# Designing a minibinder against MraZ

The target is the transcriptional regulator MraZ from Alphaproteobacteria.

Target sequence: MALFLSTYVNKIDKKGRVSVPARFRAVLAGKGFDSVVLLPTINGDAIDACGMDVMERLLEKIGGFDPLSEDRESFADALMSDAIELPIDGDGRIMIPLDMLKNAGIDGQCAFVGRGDSFQIWQPEAFEVRKKQARARAAGKRAASSQNGGGDND

Starting binder sequence: MDEIEEELKENFEFGLKKIAEFKKRSGGLLSDEELDKLYEIIKKLYEEAKENYEDGNEEFAFEALFLFAVTLRAILIFYENRLEKLKKAQ

Computed backbone of the complex, before any changes:
């Protein structure tokens, strides 16, 4: 079973065109997909990405938590309205909407960060800061967000 | 692993912050009972994600985090839209 592993950094142009790493394209193609599903992360600081198979599993799971609503709306409807499926073109590129990139703070370069059966797309320097903060919180320290904000736990 | 656990907790704390914001913004349009139900849904999702994470399978640690984060985001969008509808009906 192939997984999204490692981190790759690619340039992204002003129109939002960026190459998906060859290894990530291979994982998607091995599942039979020529597209990727994107949605903003909960904090808005990155973009979550997966194949349609993972998206379908998410919709099934979330349906079990749907509340009663007078308008008969559901958590699944909210998820579907937030997600976008992007085709991977013949050169291995996707066209990320500019508003999605702006909201995630991405310009010039993208870090594609493997997370098993999904991946994330980050502004590379923001990802390094996030890593240091997460490590510091786990160890009981504040590394990158304090006045001592040198990366001391990498 | 510790970094994944911290991200899970951080997402949970974000959800709690959003509930508090909904309460303030609603001015009573979202009842205390409805907000309590929202809290319980988010807490249950967080506890399930922690259970899957703590079952010690690193292969599923990112899956648990991703499932929680995306599900939580969908719930928060749902309640954002609900509040807008209630305000327009007022």
């Amino acid at each position: 079973m192939a997984l999204f592993l490692s981190t790759y950094v690619n340039k992204i142009d002003k129109k939002g065109r960026v190459s998906v790493p060859a290894r990530f394209r291979a994982v998607l193609a091995g599942k039979g997909f020529d597209s990727v599903v994107l949605l903003p992360t909960i904090n808005g600081d990155a973009i979550d990405a997966c194949g349609m198979d993972v998206m379908e599993r998410l919709l099934e799971k979330i349906g079990g938590f749907d509340p009663l609503s007078e308008d008969r709306e559901s958590f699944a409807d909210a998820l579907m309205s937030d997600a976008i499926e992007l085709p991977i073109d013949g050169d291995g590129r996707i066209m990320i909407p500019l508003d999605m990139l702006k909201n995630a703070g991405i310009d010039g370069q993208c870090a594609f960060v493997g997370r098993g059966d999904s991946f994330q797309i980050w502004q590379p320097e923001a990802f390094e800061v996030r890593k240091k903060q997460a490590r510091a919180r786990a160890a009981g320290k504040r590394a990158a967000s304090s006045q001592n904000g040198g990366g001391d736990n990498d | 692993m510790d970094e994944i656990e911290e991200e899970l907790k951080e997402n949970f704390e974000f959800g709690l912050k959003k509930i508090a914001e909904f309460k303030k913004r609603s001015g009573g349009l979202l009842s205390d009972e409805e907000l309590d139900k929202l809290y319980e849904i988010i807490k249950k999702l967080y506890e399930e994600a922690k259970e899957n994470y703590e079952d010690g399978n690193e292969e599923f640690a990112f899956e648990a985090l991703f499932l929680f984060a995306v599900t939580l985001r969908a719930i928060l969008i749902f309640y954002e839209n609900r509040l807008e509808k209630l305000k327009k009906a007022q």

All structures and binding outcomes described here come from computation, not measurement.

## The binder's third helix and its surroundings

Step 1. What do the replacements A20K + F62L + L67F do to the starting binder?

Result: The modelled interaction gets stronger, and this becomes the parent sequence. F67 lies against target L58 and K61, as the leucine did, and its broader ring may cover that surface better. L62 keeps the contact with target R115, while position 20 has no lasting contact in either form. The individual contributions cannot be separated.

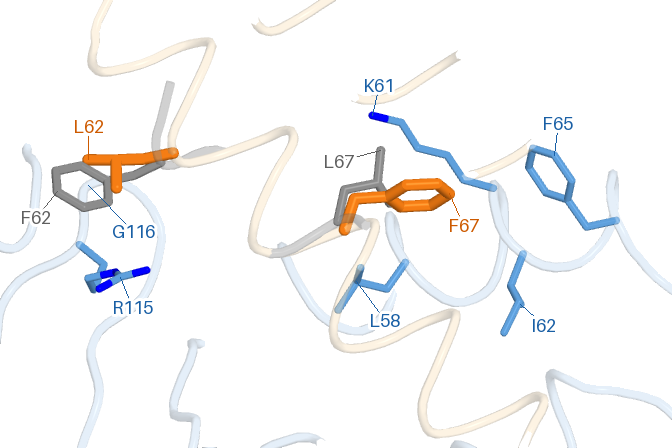
L67F and F62L beside target L58, K61 and R115, with old side chains gray, new ones orange and target residues blue. In every panel, a dashed line is a polar contact in that particular model; the description keeps to bonds found in a majority of the models.

Step 2. How does the parent sequence respond to F67A + A69Y + A74I?

Result: A large loss is predicted, so the parent stays. Alanine at 67 gives up target L58 and K61. Y69 adds hydrogen bonds to target D48 and the I42 backbone, and I74 reaches target I62 and F75 as well as L79. The binder also shifts on the target, suggesting that the added bulk is awkward to accommodate.

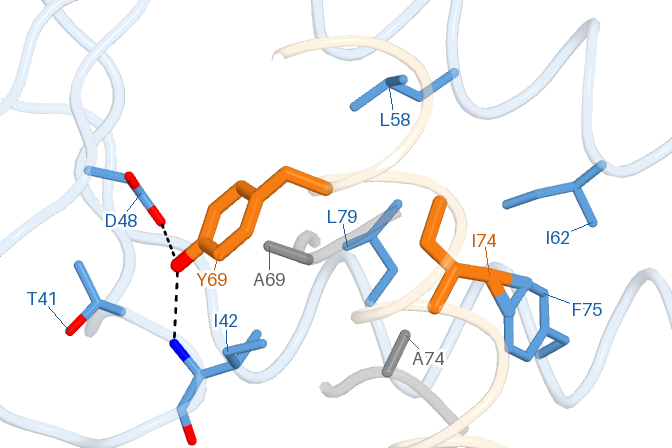
A74I and A69Y with target I42, D48, I62, F75 and L79.

Step 3. What follows from E6S + F78G?

Result: The pair is predicted to weaken binding and is dropped. The F78 ring rests against target P67, E73, S74 and F75, whereas glycine only grazes S74 and A78 of the target and tends to destabilize helices. In the first helix, S6 trades a salt bridge to target K141 for a hydrogen bond to target R137.

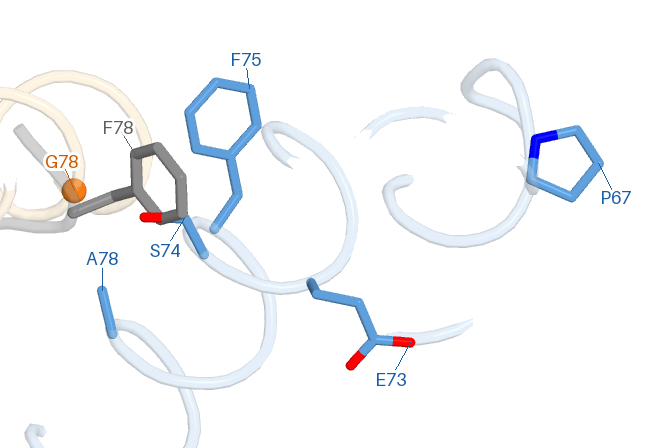
F78G near target P67, E73, S74 and F75.

Step 4. What is the effect of E7Q + F67P + L72F?

Result: These are expected to reduce affinity sharply, leaving the parent in place. P67 retains target L58 but loses K61, and a proline probably distorts this helix. Q7 exchanges a salt bridge with target R115 for a hydrogen bond to target R130. F72 meets target I42, as the leucine did.

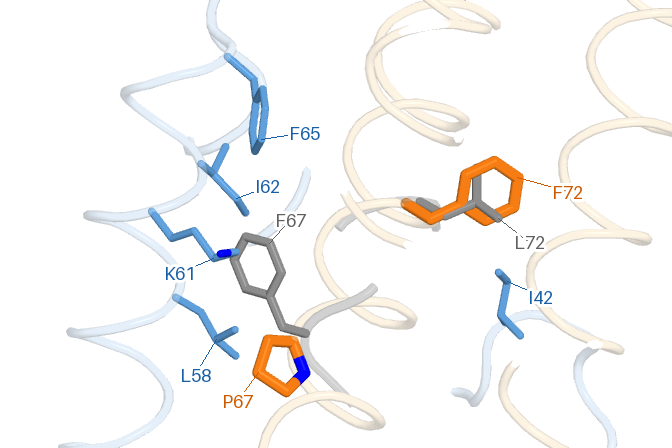
F67P and L72F with target I42, L58 and K61.

Step 5. How does E63D + A74L + F78L fare?

Result: The modelled interaction gets weaker, and the set is discarded. L78 still touches target S74 and F75 but loses P67 and E73, so a ring may suit this broad patch better. L74 adds contact with target A78, and D63 leaves a negative charge near target D117.

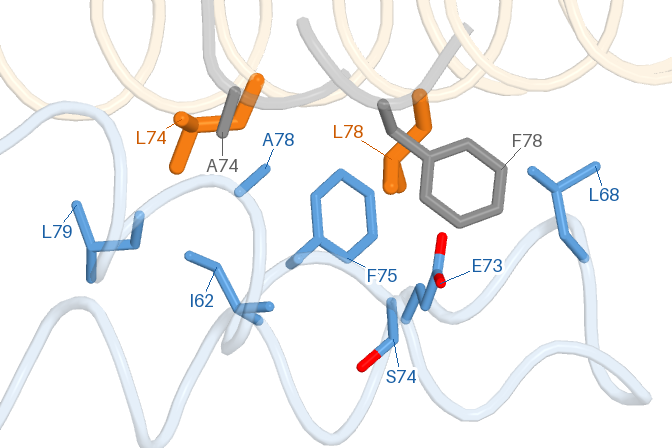
F78L and A74L among target S74, F75, A78 and L79.

## Contacts from the first and second helices

Step 6. What happens with E3Q + N11I?

Result: Predicted binding is about the same, and the parent is retained. Q3 stays against target A134 but loses the salt bridge to R135, while I11 makes fuller contact with target I42 than asparagine did. These effects may be small, or they may cancel.

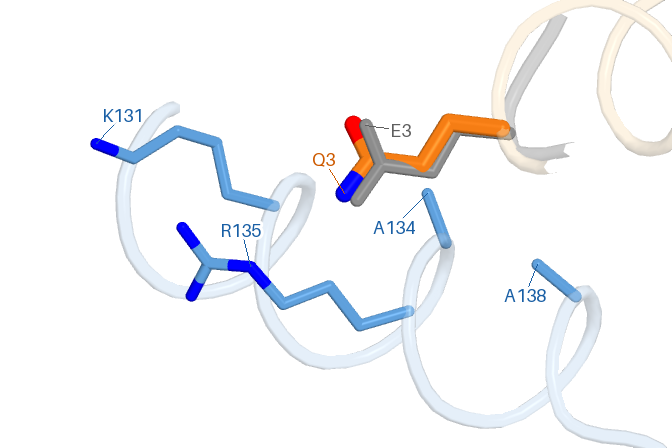
E3Q beside target A134 and R135.

Step 7. What does K9M + L45V do?

Result: The pair is predicted to be harmless but brings no clear gain, so it is not kept. M9 removes a positive charge near target K141 and hardly contacts that residue. V45 preserves the contact with target F65, which a smaller hydrophobic side chain can apparently serve.

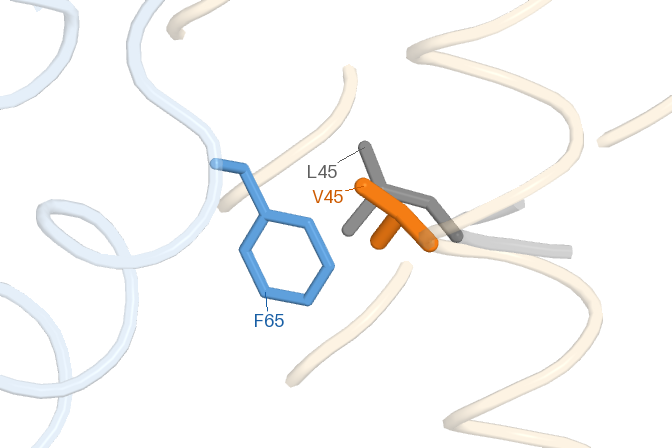
L45V next to target F65.

## Along the third helix

Step 8. How does T71I + F78Y compare with the parent?

Result: This is a predicted gain, and it becomes the new parent sequence. Where threonine touched only target I62, I71 also reaches L58 and K61, placing a nonpolar side chain on a largely nonpolar surface. Y78 keeps the ring's contacts and adds a hydrogen bond to target S69. Binder E34 and K37 also settle against target L68. Either replacement, or both, could be responsible.

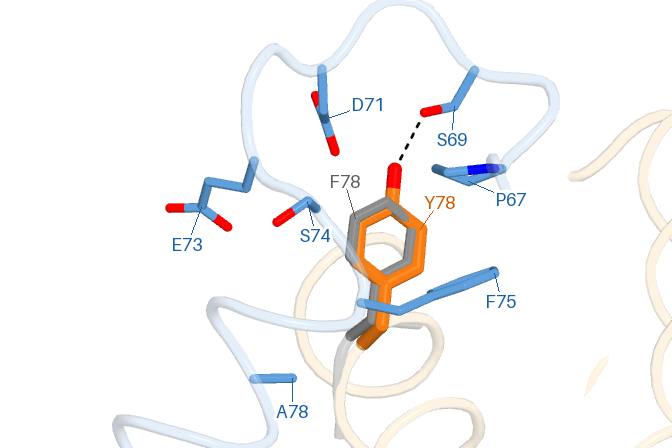
F78Y with target P67, S69, E73, S74 and F75.

Step 9. What comes of L45F + E59Y + E63I?

Result: The combination is predicted to be harmful and is set aside. Y59 and I63 remove two negative charges near target D117, but I63 also forfeits a salt bridge to target R57. F45 touches target K61 as well as F65, while the binder's contacts with target L68 and P67 disappear. These losses may outweigh the relief of repulsion.

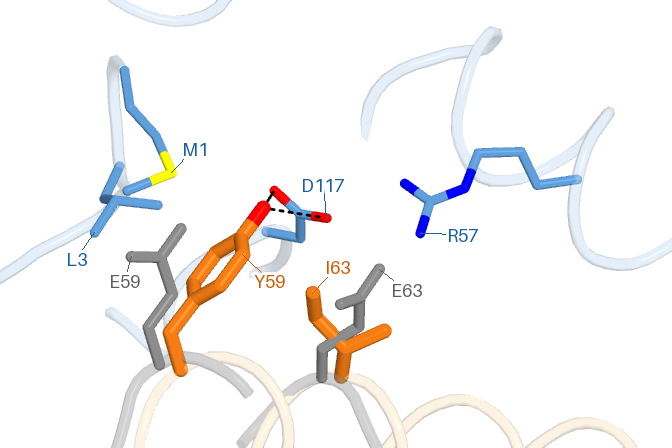
E59Y and E63I near target L3, R57 and D117.

Step 10. What is the outcome of E10A + L62F?

Result: Affinity is expected to fall, so the parent stands. Alanine in the first helix cannot form the salt bridges that E10 makes with target R130 and R137, a plausible cost. Restoring phenylalanine at 62 keeps the contact with target R115, and the contacts do not reveal whether that reversal matters.

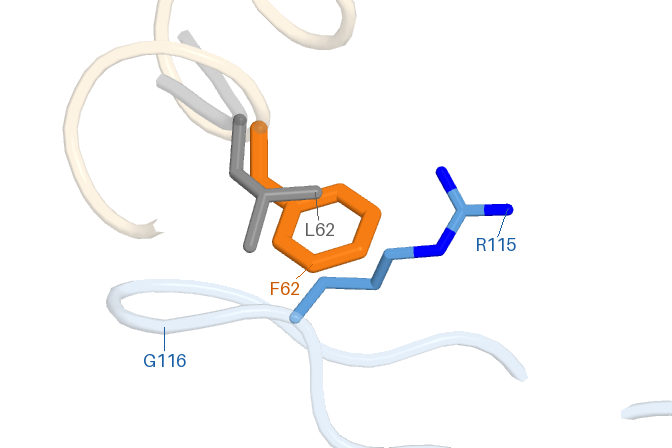
L62F beside target R115 and G116.

## The middle of the interface and its flanks

Step 11. What does E10Q + F66N + K85M do to the interaction?

Result: The modelled interaction weakens, and none of these is carried forward. F66 fills a site lined by target D48, C50, V54, L58 and S118. Asparagine instead forms hydrogen bonds to target R115 and S118, probably leaving the nonpolar part uncovered. Q10 loses the salt bridges to target R130 and R137, and M85 loses one to target E73.

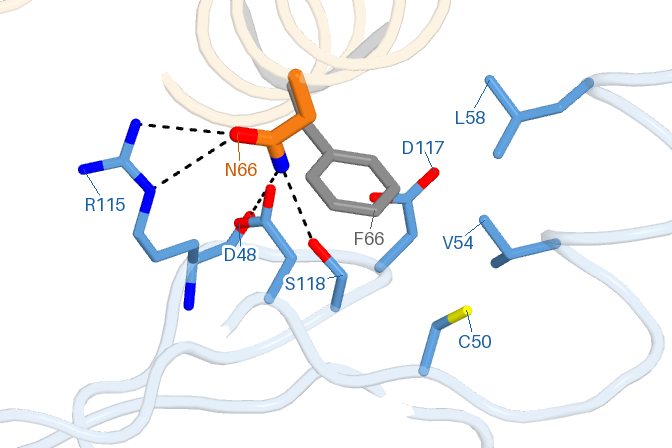
F66N among target D48, C50, V54, L58, R115 and S118.

Step 12. How does the design respond to D2E + L72R?

Result: A large loss is predicted, and the parent is unchanged. E2 gains a salt bridge to target R142, but R72 loses the leucine's contact with target I42 and finds no stable partner on the target. Putting a charge at this hydrophobic position is the likelier cause.

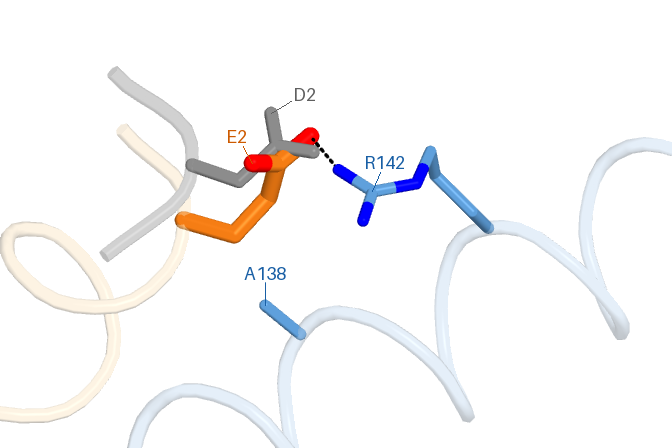
D2E near target A138 and R142.

Step 13. What follows from L45V + L65I + F66L?

Result: This set is predicted to weaken binding greatly and is dropped. Of the target residues around the F66 ring, L66 retains only D48. Position 65 just brushes target R115 either way, and V45, tolerated in step 7, still meets target F65. Suspicion therefore falls mainly on the missing ring.

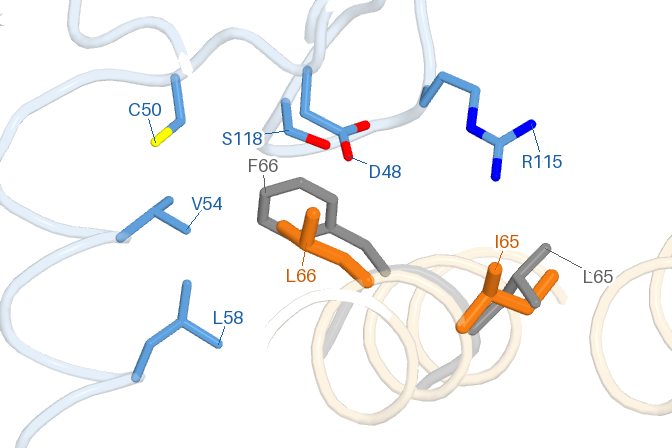
F66L and L65I with target D48, C50, V54, L58 and R115.

Step 14. What is the effect of L45Q + L72F + R73E?

Result: The modelled interaction gets much weaker, so the parent remains. R73 forms hydrogen bonds to the target backbone at P40 and T41, lies against target P40 and I42, and pairs with target D82. Glutamate loses all of this and brings a like charge close to that aspartate, probably a major cost. Q45 and F72 keep their contacts with target F65 and I42, respectively.

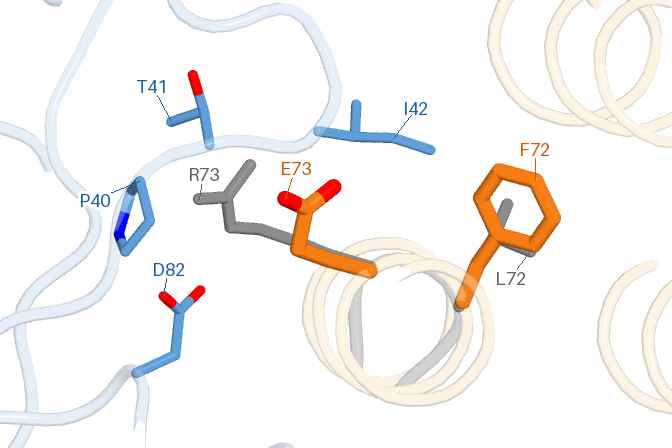
R73E and L72F near target P40, T41, I42 and D82.

Step 15. How does F66I + A74G fare?

Result: The pair is expected to reduce affinity severely and is not adopted. Like leucine, isoleucine at 66 retains only target D48, suggesting that hydrophobicity cannot substitute for the ring's shape and reach. G74 loosens the contact with target L79 and may also make the helix less stable.

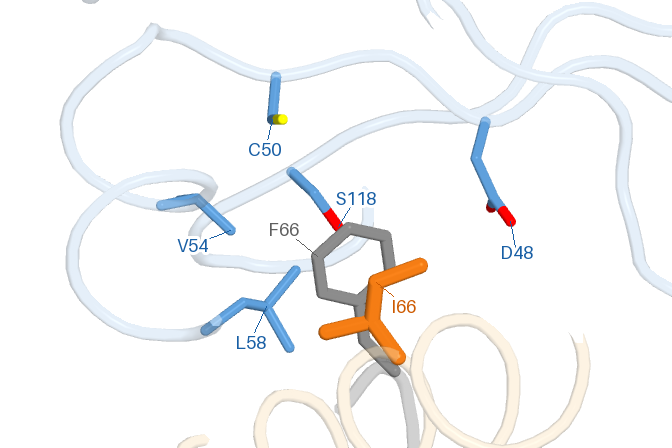
F66I with target D48, C50, V54, L58 and S118.

## Around the hydrophobic patches

Step 16. What happens with I41Y + F67Y?

Result: This is a predicted loss, and the parent is kept. Y41, in the second helix, touches target F65 and F75 as isoleucine did. Y67 gains a hydrogen bond to target R57 but loses K61, and the salt bridge between binder E63 and target R57 disappears. The new hydroxyl may simply displace a useful interaction.

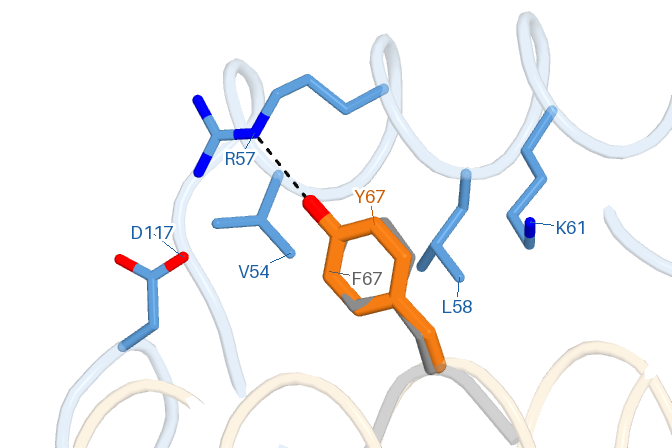
F67Y beside target V54, R57, L58 and K61.

Step 17. What does E3F + E59Y do?

Result: Predicted binding is essentially unchanged, so the parent stays. F3 loses the salt bridge to target R135 and only skims A134. Y59 keeps the contact with target L3 while removing a negative charge near target D117. Together with step 6, this suggests that the salt bridge from binder position 3 is dispensable.

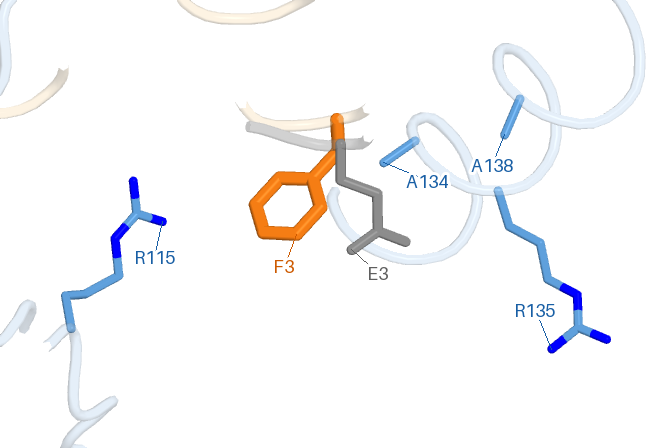
E3F near target A134 and R135.

## The resulting design

The best design is the parent sequence from step 8, carrying A20K + F62L + L67F + T71I + F78Y. Its modelled interaction is much stronger than that of the starting binder, and its interface is predicted with confidence.

Final sequence: MDEIEEELKENFEFGLKKIKEFKKRSGGLLSDEELDKLYEIIKKLYEEAKENYEDGNEEFALEALFFFAVILRAILIYYENRLEKLKKAQ

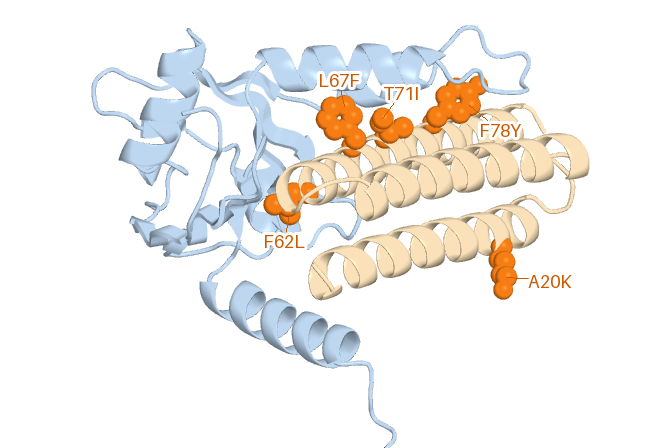
The whole final complex, with the target pale blue, the binder pale orange and side chains that differ from the start as orange spheres.

## What MraZ wants from a binder

The predictions favor an interface carried by the binder's third helix, although every step combined replacements and preferences at single positions are inferred. They favor phenylalanine at 66, against target C50, V54 and L58, and at 67, against target L58 and K61. Isoleucine suits 71, beside target I62, and tyrosine suits 78, where it covers target P67 and F75 and bonds to S69.

Nearby, the favored designs keep leucine at 72 against target I42, alanine at 74 against target L79, and arginine at 73 to engage the target's backbone and D82. Binder E10 and E63 supply charges that complement target arginines. Binder positions 3, 9, 11 and 59 appear more forgiving, and 45 accepts valine.

The predictions argue against removing the rings at 66, 67 or 78, reversing the charge at 73, placing arginine or phenylalanine at 72, enlarging 74, or putting glycine or proline into the third helix. In these models, an extra hydrogen bond or salt bridge does not make up for lost hydrophobic contact at the center of the interface.